The binder covers a stretch of β-sheet, with neighbouring loops and one side of a helix, on a nuclear transport factor 2 family protein from Pseudomonadota. The third strand of this 72-residue minibinder pairs with a target strand, while its first helix lies across aromatic and aliphatic side chains of the sheet.

Target sequence: MKILRMSRIAAMICLLLHTTAHADDEANAGAFAAMDAFMTAFNARDLPAWAASLQFPHVRFAGGRVDYYPDRASFIDAMSKLDLTDVEGWHHSTWDARDVIHSTPDKVHVATVFSRYRADGERYVTHNSLYILERVDGRWGVRARSSFAP

Starting binder sequence: MKKKKKKKVKKKKKGLEFYLEYDEDTGVISLNFKGMKDSKEEIKYYDKIVKILEEIHKNKDFDEEEEEEEEE

A model of the two together, with the target as the first chain:
Amino acid sequence: MKILRMSRIAAMICLLLHTTAHADDEANAGAFAAMDAFMTAFNARDLPAWAASLQFPHVRFAGGRVDYYPDRASFIDAMSKLDLTDVEGWHHSTWDARDVIHSTPDKVHVATVFSRYRADGERYVTHNSLYILERVDGRWGVRARSSFAP
Amino acid sequence: MKKKKKKKVKKKKKGLEFYLEYDEDTGVISLNFKGMKDSKEEIKYYDKIVKILEEIHKNKDFDEEEEEEEEE
Repeated sequence: MKILRMSRIAAMICLLLHTTAHADDEANAGAFAAMDAFMTAFNARDLPAWAASLQFPHVRFAGGRVDYYPDRASFIDAMSKLDLTDVEGWHHSTWDARDVIHSTPDKVHVATVFSRYRADGERYVTHNSLYILERVDGRWGVRARSSFAP
Repeated sequence: MKKKKKKKVKKKKKGLEFYLEYDEDTGVISLNFKGMKDSKEEIKYYDKIVKILEEIHKNKDFDEEEEEEEEE
């Protein structure tokens, strides 16, 4: 009687496939939620909320430099000295595309396209970027980001 | 009071140039570089760069000698 053995093997394969797909979906959803929180806080100029969307230490690769923010206080202090509105006329940004490149239960790499807009609705830049999302102690946050923006 | 500071520039044979900056006001450490061209290359070295920056952060309380004078 071989029917029971084949049924158990098929059930095990289905369980493994289901568990793997569920884990990837959960991680990707967590990563995207962290990216949504990042963009919402960034557009609101809410520095504490923006820092809360990150993991620390946080790393930014852009413009031929790597910036290392060891903790929340360092990030908020550094960002409080920038006014992107004054420098570029920046009003808000959007996620135009987000594509998962690699995903594990606690780390997701997301290829993005984002745009920046002026108050009059002009989309004045669009850039590719890469976001690294990590889950630490049950919370997803942006650990690192790399962009072609200067 | 004026201090003479010299930034160390470390070069690899293959033309990668970099230097470090430390912002005493914010605690931010910046690695400035030439030779990395795109995000895939940056991600390739991500773990190593982050580990180096973590070590620099851990040791930021060491007094760096300000007297790294030009060799004659």

All structures and binding effects described here are computed predictions, not laboratory measurements. Each variant edits the current lead, initially the starting binder, and its edits are carried forward only if it becomes the new lead.

## Variant 1

In p.Gly27Trp + p.Val28Trp, both edits fall in the pairing strand, where Gly27 grazes target Tyr68, Pro70 and Ser74, and Val28 rests on target Tyr69. The model suggests that the pair leaves affinity lower than before. No reliable binding arrangement emerges, possibly because two adjacent indoles crowd the strand.

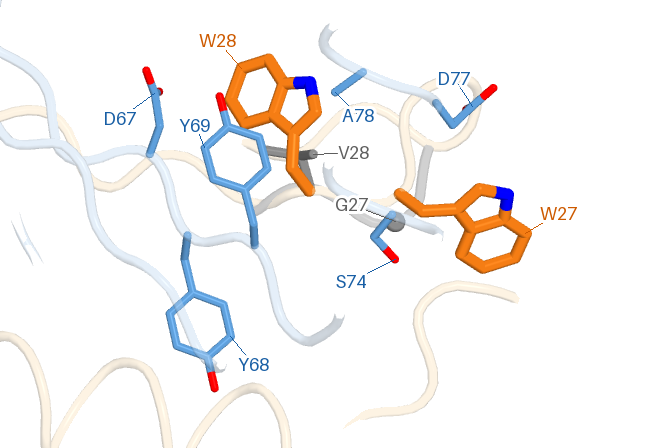
The p.Gly27Trp + p.Val28Trp site, with old side chains gray, new ones orange, and target residues including Tyr68, Tyr69 and Ser74 blue. Dashes in these pictures mark polar contacts in a single prediction; the text counts only contacts that most of the models share.

## Variant 2

The edit p.Phe33Leu changes a strand residue that touches target Gly64 and Val66 and shares a backbone hydrogen bond with Gly64. Its predicted annotation is affinity-neutral, and it is not kept. Leucine retains the hydrogen bond but loses the packing, suggesting that a smaller hydrophobic side chain suffices.

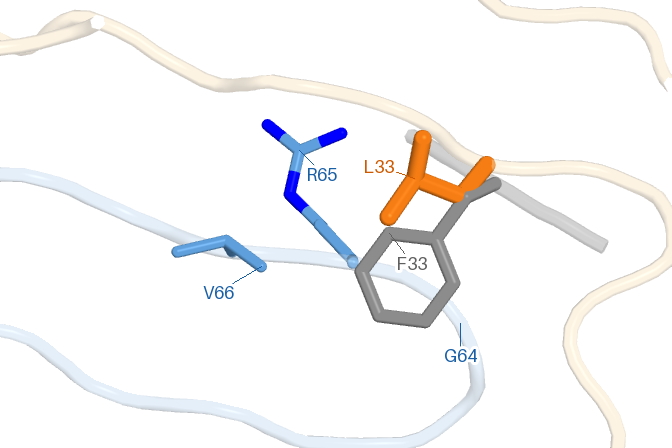
The p.Phe33Leu site beside target Gly64, Arg65 and Val66.

## Variant 3

The edit p.Ile29Ala shortens a strand residue that both lies against target Tyr68 and pairs with its backbone. The computed outcome is a less stable complex. The binder cannot be placed with confidence. Alanine can still form backbone bonds, so lost hydrophobic bulk is the likely cause.

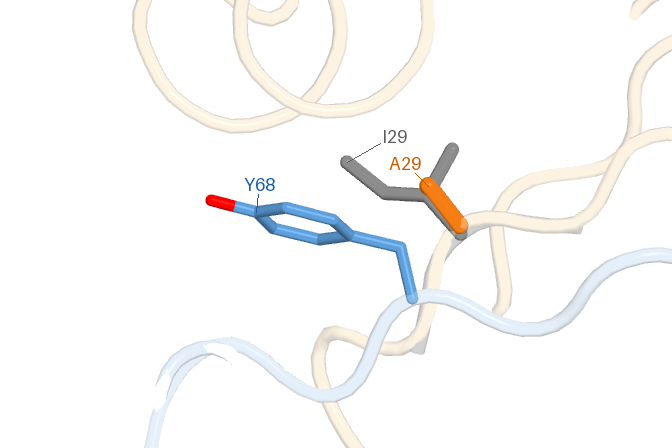
The p.Ile29Ala site beside target Tyr68.

## Variant 4

In p.Ser30Glu + p.Ile49Leu, the strand serine being replaced hydrogen-bonds to target Arg65 and Asp67, and the helix isoleucine contacts target Phe61 and Val66. With both edits introduced, binding is predicted to weaken. The new contacts are uncertain. Glutamate may be repelled by Asp67, though the reshaped helix side chain could also contribute.

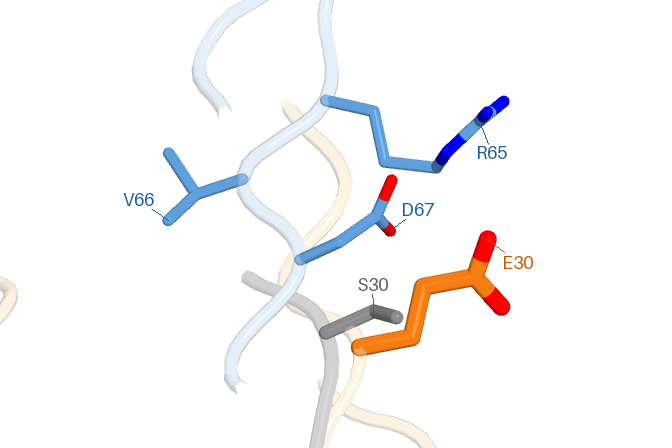
The p.Ser30Glu site with target Arg65, Val66 and Asp67.

## Variant 5

The pair p.Asn32Ser + p.Leu53Phe alters a strand asparagine that brushes target Gly64 and Arg65, and a helix leucine that leans on target Tyr68. Modelled recognition of the target is poorer. No dependable complex results; phenylalanine may be too bulky beside Tyr68, but neither edit is tested alone.

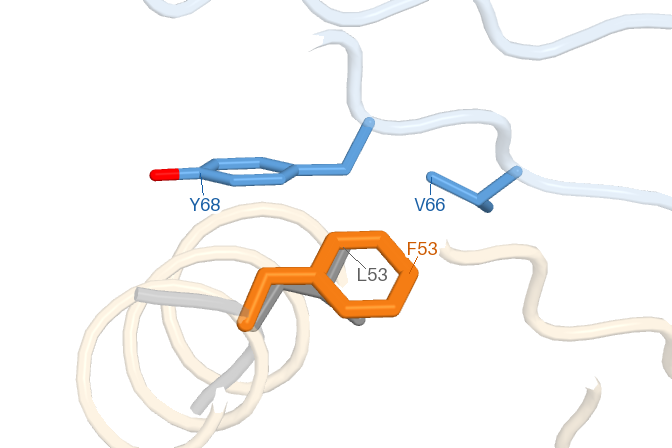
The p.Leu53Phe site with target Val66 and Tyr68.

## Variant 6

In p.Asn32Ser + p.Phe33Ala, the same lightly engaged asparagine changes along with the ring that covers target Gly64 and Val66. Binding is expected to decrease relative to the current lead. The binder's position becomes uncertain. Since leucine is tolerated at position 33, alanine may be too small, although the serine is not excluded as a cause.

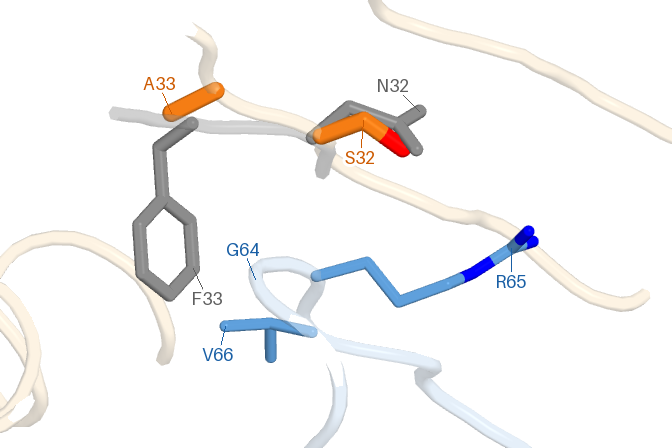
The p.Asn32Ser + p.Phe33Ala site with target Gly64, Arg65 and Val66.

## Variant 7

The pair p.Thr26Trp + p.Leu53Tyr introduces two aromatics. Loop residue Thr26 makes a backbone hydrogen bond to target Ser74 and nestles against target Asp77, Ala78 and Lys81; Leu53 meets target Tyr68. The model suggests lower affinity than before. It finds no convincing arrangement, perhaps because either ring overfills its site.

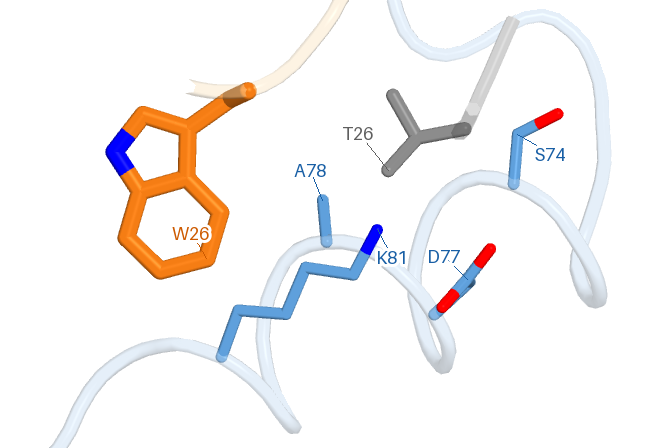
The p.Thr26Trp edit overlaid on the earlier pose, with target Ser74, Asp77, Ala78 and Lys81.

## Variant 8

The edit p.Ile29Glu puts a carboxylate where isoleucine lies against target Tyr68. The predicted outcome is destabilization of the complex. New contacts cannot be assigned, but the result agrees with the alanine variant in suggesting a need for nonpolar bulk.

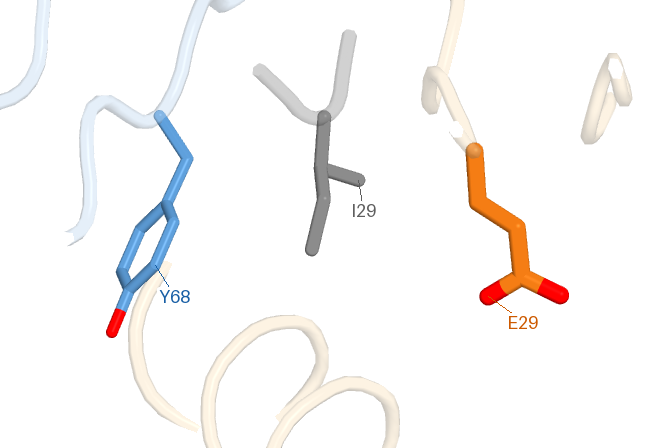
The p.Ile29Glu edit overlaid on the earlier pose, with target Tyr68.

## Variant 9

The edit p.Ile43Arg replaces a helix residue in contact with target Leu130. If it is introduced, binding is expected to weaken. The model no longer docks the binder reliably, plausibly because a long, charged side chain is costly to bury against a hydrophobic patch.

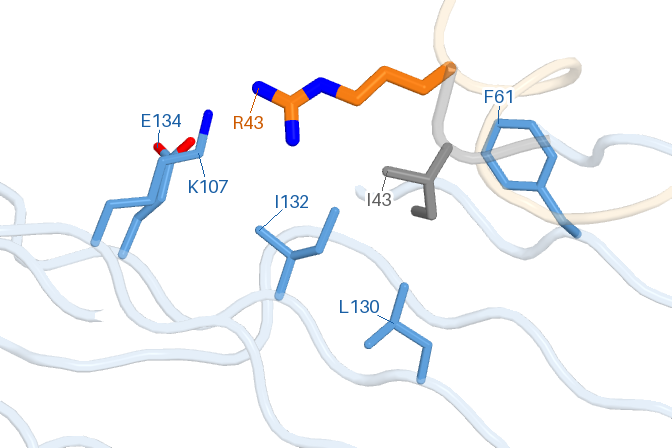
The p.Ile43Arg edit overlaid on the earlier pose, with target residues including Phe61, Leu130 and Ile132.

## Variant 10

The edit p.Lys40Ala trims a helix lysine that has no consistent target contact. Predicted recognition is better, and this variant becomes the current lead. Ala40 settles against target Phe148, where a methyl group probably fits more easily than a flexible, charged chain.

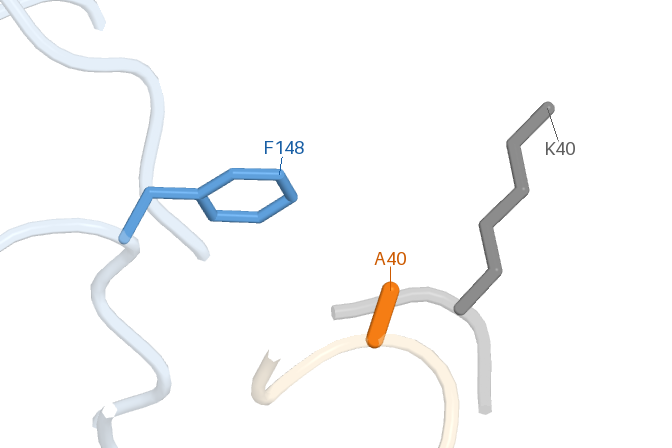
The p.Lys40Ala site beside target Phe148, with the old binder overlaid on the new pose.

## Variant 11

The pair p.Thr26Gln + p.His57Leu changes the loop threonine on the target helix and a binder helix histidine touching target Tyr68 and Pro70. Binding is expected to decrease sharply relative to the current lead. No trustworthy complex is obtained. Either edit could loosen this end of the interface.

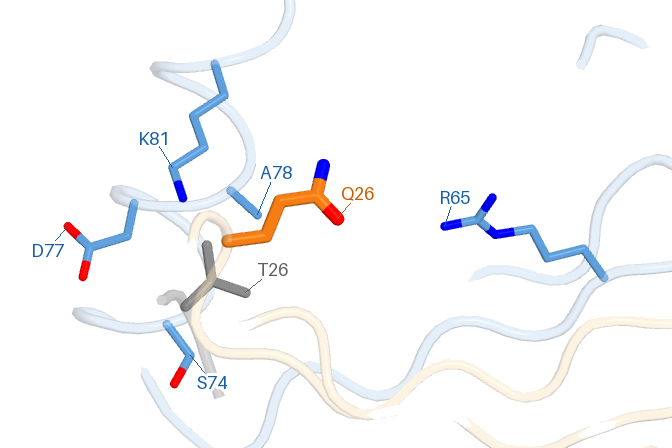
The p.Thr26Gln edit overlaid on the earlier pose, with target residues including Ser74, Asp77, Ala78 and Lys81.

## Variant 12

The edit p.Val50Ile enlarges a helix residue that only skims target Val59 in the current lead. The model suggests that it lowers affinity. Ile50 now presses on Val59 and binder Leu53 reaches target Val66, but binder Tyr46 loses target Ala144, and binder Lys4 approaches the like-charged target Lys81. The extra bulk may shift the binder unfavourably.

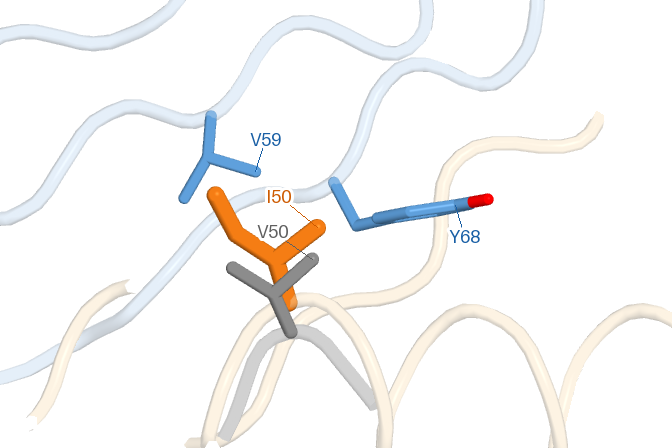
The p.Val50Ile site with target Val59 and Tyr68.

## Variant 13

The pair p.Val28Ala + p.Ile29Ser shrinks the strand residues resting on target Tyr69 and Tyr68, respectively. The computed outcome is a destabilized complex. Ala28 still touches Tyr69, whereas Ser29 keeps only its backbone bond.

Binder Tyr46 loses target Ile132 and Ala144, and binder Ser30 loses its bond to target Arg65. These losses apparently outweigh a new salt bridge from binder Asp23 to target Lys81 and contact between binder Leu53 and target Val66.

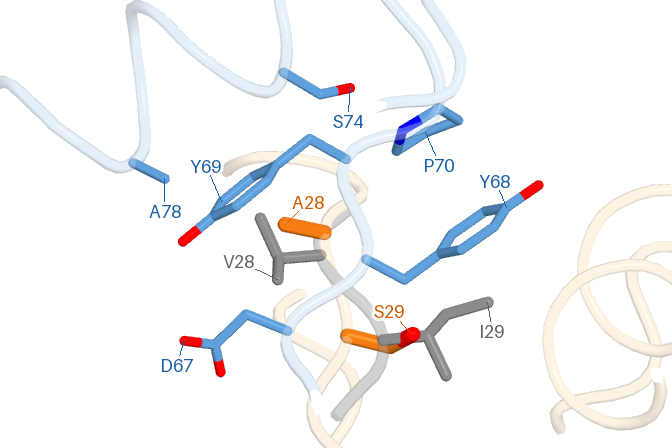
The p.Val28Ala + p.Ile29Ser site with target residues including Tyr68, Tyr69 and Pro70.

## Variant 14

The edit p.Phe33Gln substitutes an amide for the ring over target Gly64 and Val66. Once it is introduced, binding is predicted to weaken greatly. The binding geometry is unresolved. The contrast with the similarly sized leucine suggests that this position depends on hydrophobic character.

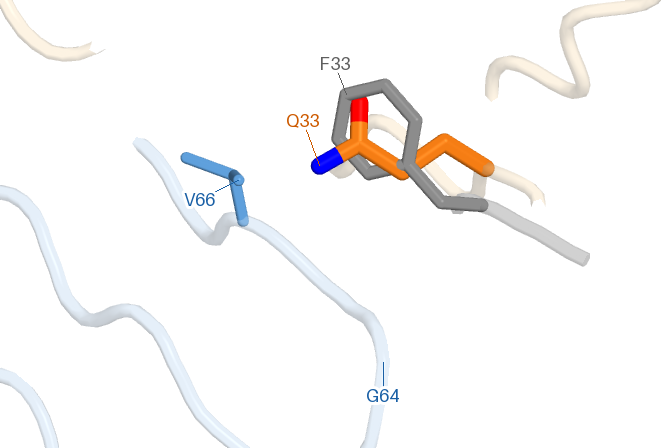
The p.Phe33Gln site with target Gly64 and Val66.

## Variant 15

The pair p.Ser30Asp + p.Leu53Phe changes the serine bonded to target Arg65 and Asp67 and the leucine against target Tyr68. Modelled recognition is far poorer. The binder has no well-defined placement. Repulsion from Asp67 and crowding at Tyr68 both fit earlier variants, but cannot be separated.

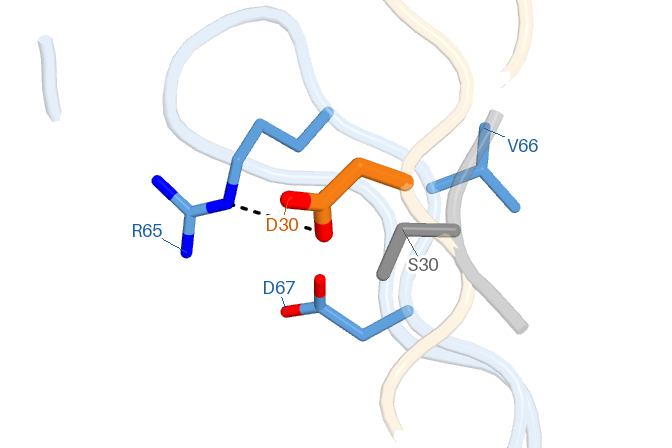
The p.Ser30Asp site with target Arg65, Val66 and Asp67.

## Variant 16

Both edits of p.Glu42Gln + p.Glu54Asp lie in the binder helix. Glu42 touches target Phe61 and hydrogen-bonds to the target Gly64 backbone, while Glu54 rests on target Tyr68. Binding is expected to increase, and both edits join the current lead.

Gln42 lies against Phe61 and Gly64, and Asp54 adds a hydrogen bond to Tyr68, although binder Phe33 no longer packs against Gly64. The gain may reflect the new bond, removal of charge beside Phe61, or both.

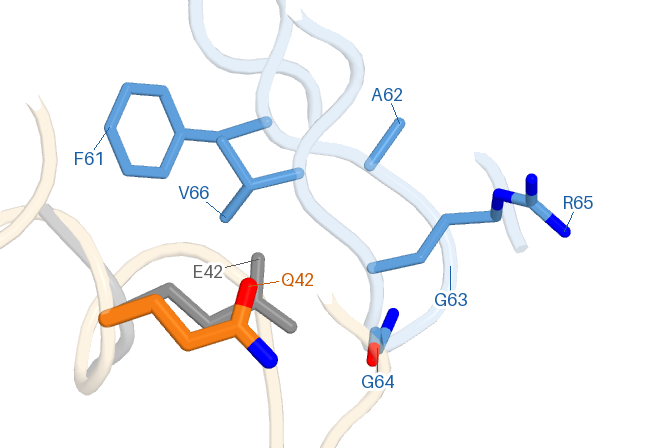
The p.Glu42Gln site with target Phe61 through Val66.

## Variant 17

The pair p.Leu31Arg + p.His57Glu adds charges at a strand residue paired with the target Val66 backbone and at the histidine against target Tyr68 and Pro70. The model suggests much lower affinity than before. It yields no credible pose; either charge may be poorly accommodated in largely nonpolar surroundings.

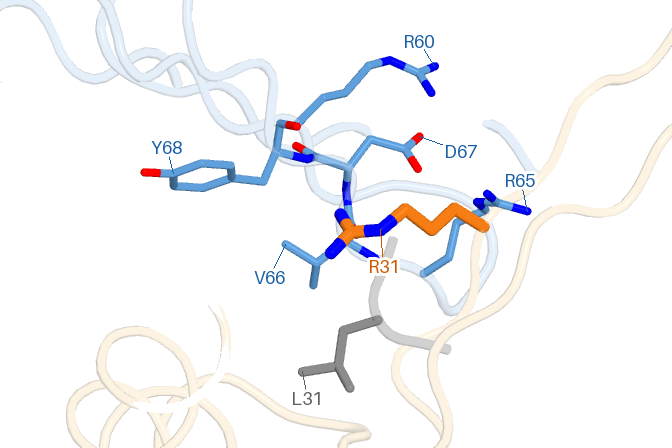
The p.Leu31Arg edit overlaid on the earlier pose, with target Arg60 and Arg65 through Tyr68.

## Variant 18

The edit p.Leu31Met changes the strand residue whose backbone bonds to target Val66. The predicted outcome is strong stabilization of the complex, and this variant becomes the current lead. Met31 keeps the same bond. Binder Asp25 gains a salt bridge to target Lys81, and binder Ser30 and Asn32 now lie against target Arg65.

Hydrogen bonds are lost from binder Ser30, Phe33 and Ser39 to target Arg65, Gly64 and Ser147, respectively. These exchanges do not clearly explain so large a gain; flexible methionine may let the strand seat better.

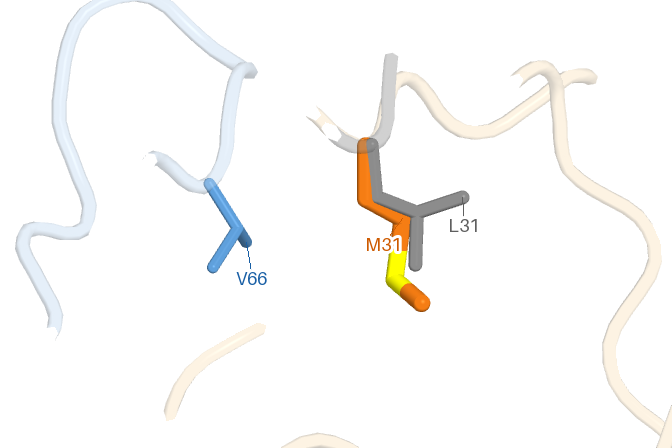
The p.Leu31Met site beside target Val66.

## Variant 19

The pair p.Thr26Ile + p.Met31Tyr replaces the threonine against target Asp77, Ala78 and Lys81 and the methionine paired with target Val66. Predicted recognition is far poorer. The interface cannot be modelled with confidence. Loss of the threonine hydroxyl or a rigid ring at position 31 could be responsible.

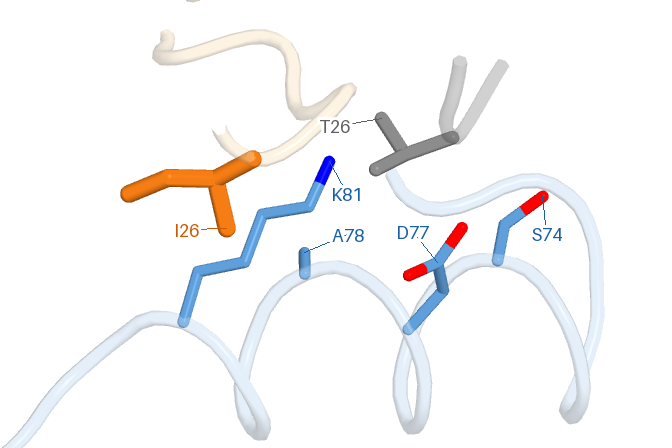
The p.Thr26Ile edit overlaid on the earlier pose, with target Ser74, Asp77, Ala78 and Lys81.

## Final design and target preferences

The best design is variant 18, carrying p.Leu31Met + p.Lys40Ala + p.Glu42Gln + p.Glu54Asp. Its interface is confidently modelled, and its predicted binding is far better than that of the starting binder.

Final binder sequence: MKKKKKKKVKKKKKGLEFYLEYDEDTGVISMNFKGMKDSAEQIKYYDKIVKILDEIHKNKDFDEEEEEEEEE

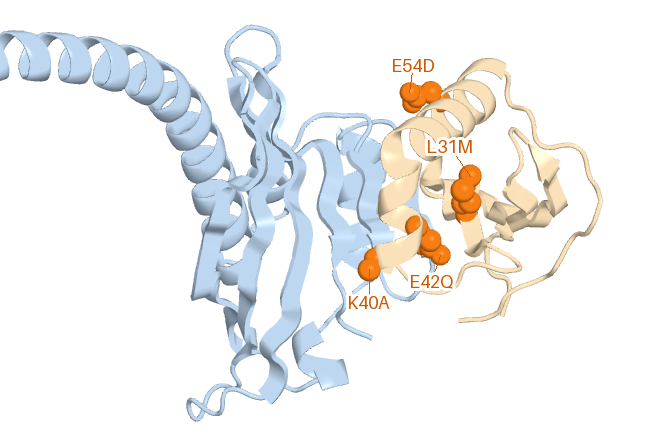
The final complex, with the target pale blue, the binder pale orange, and side chains that differ from the start as orange spheres.

The predictions favor a binder strand that pairs with target Tyr68 and Val66 through positions 29 and 31. They prefer isoleucine at 29, methionine at 31 and a sizeable hydrophobic residue, phenylalanine or leucine, at 33. Binder Thr26 on the target helix, Ser30 by target Asp67, and Leu53 and His57 on target Tyr68 appear worth retaining, although the evidence comes only from paired edits.

Along the binder helix, the predictions favor alanine at 40 against target Phe148, with Ile43, Tyr46 and Ile49 around target Phe61. Gln42 and Asp54 are favored as a pair. They disfavor small or polar residues at 29, glutamine at 33, arginine at 43 and the step from valine to isoleucine at 50. Less certainly, they also argue against acids at 30, arginine or tyrosine at 31, and aromatic bulk at 26 to 28 or 53.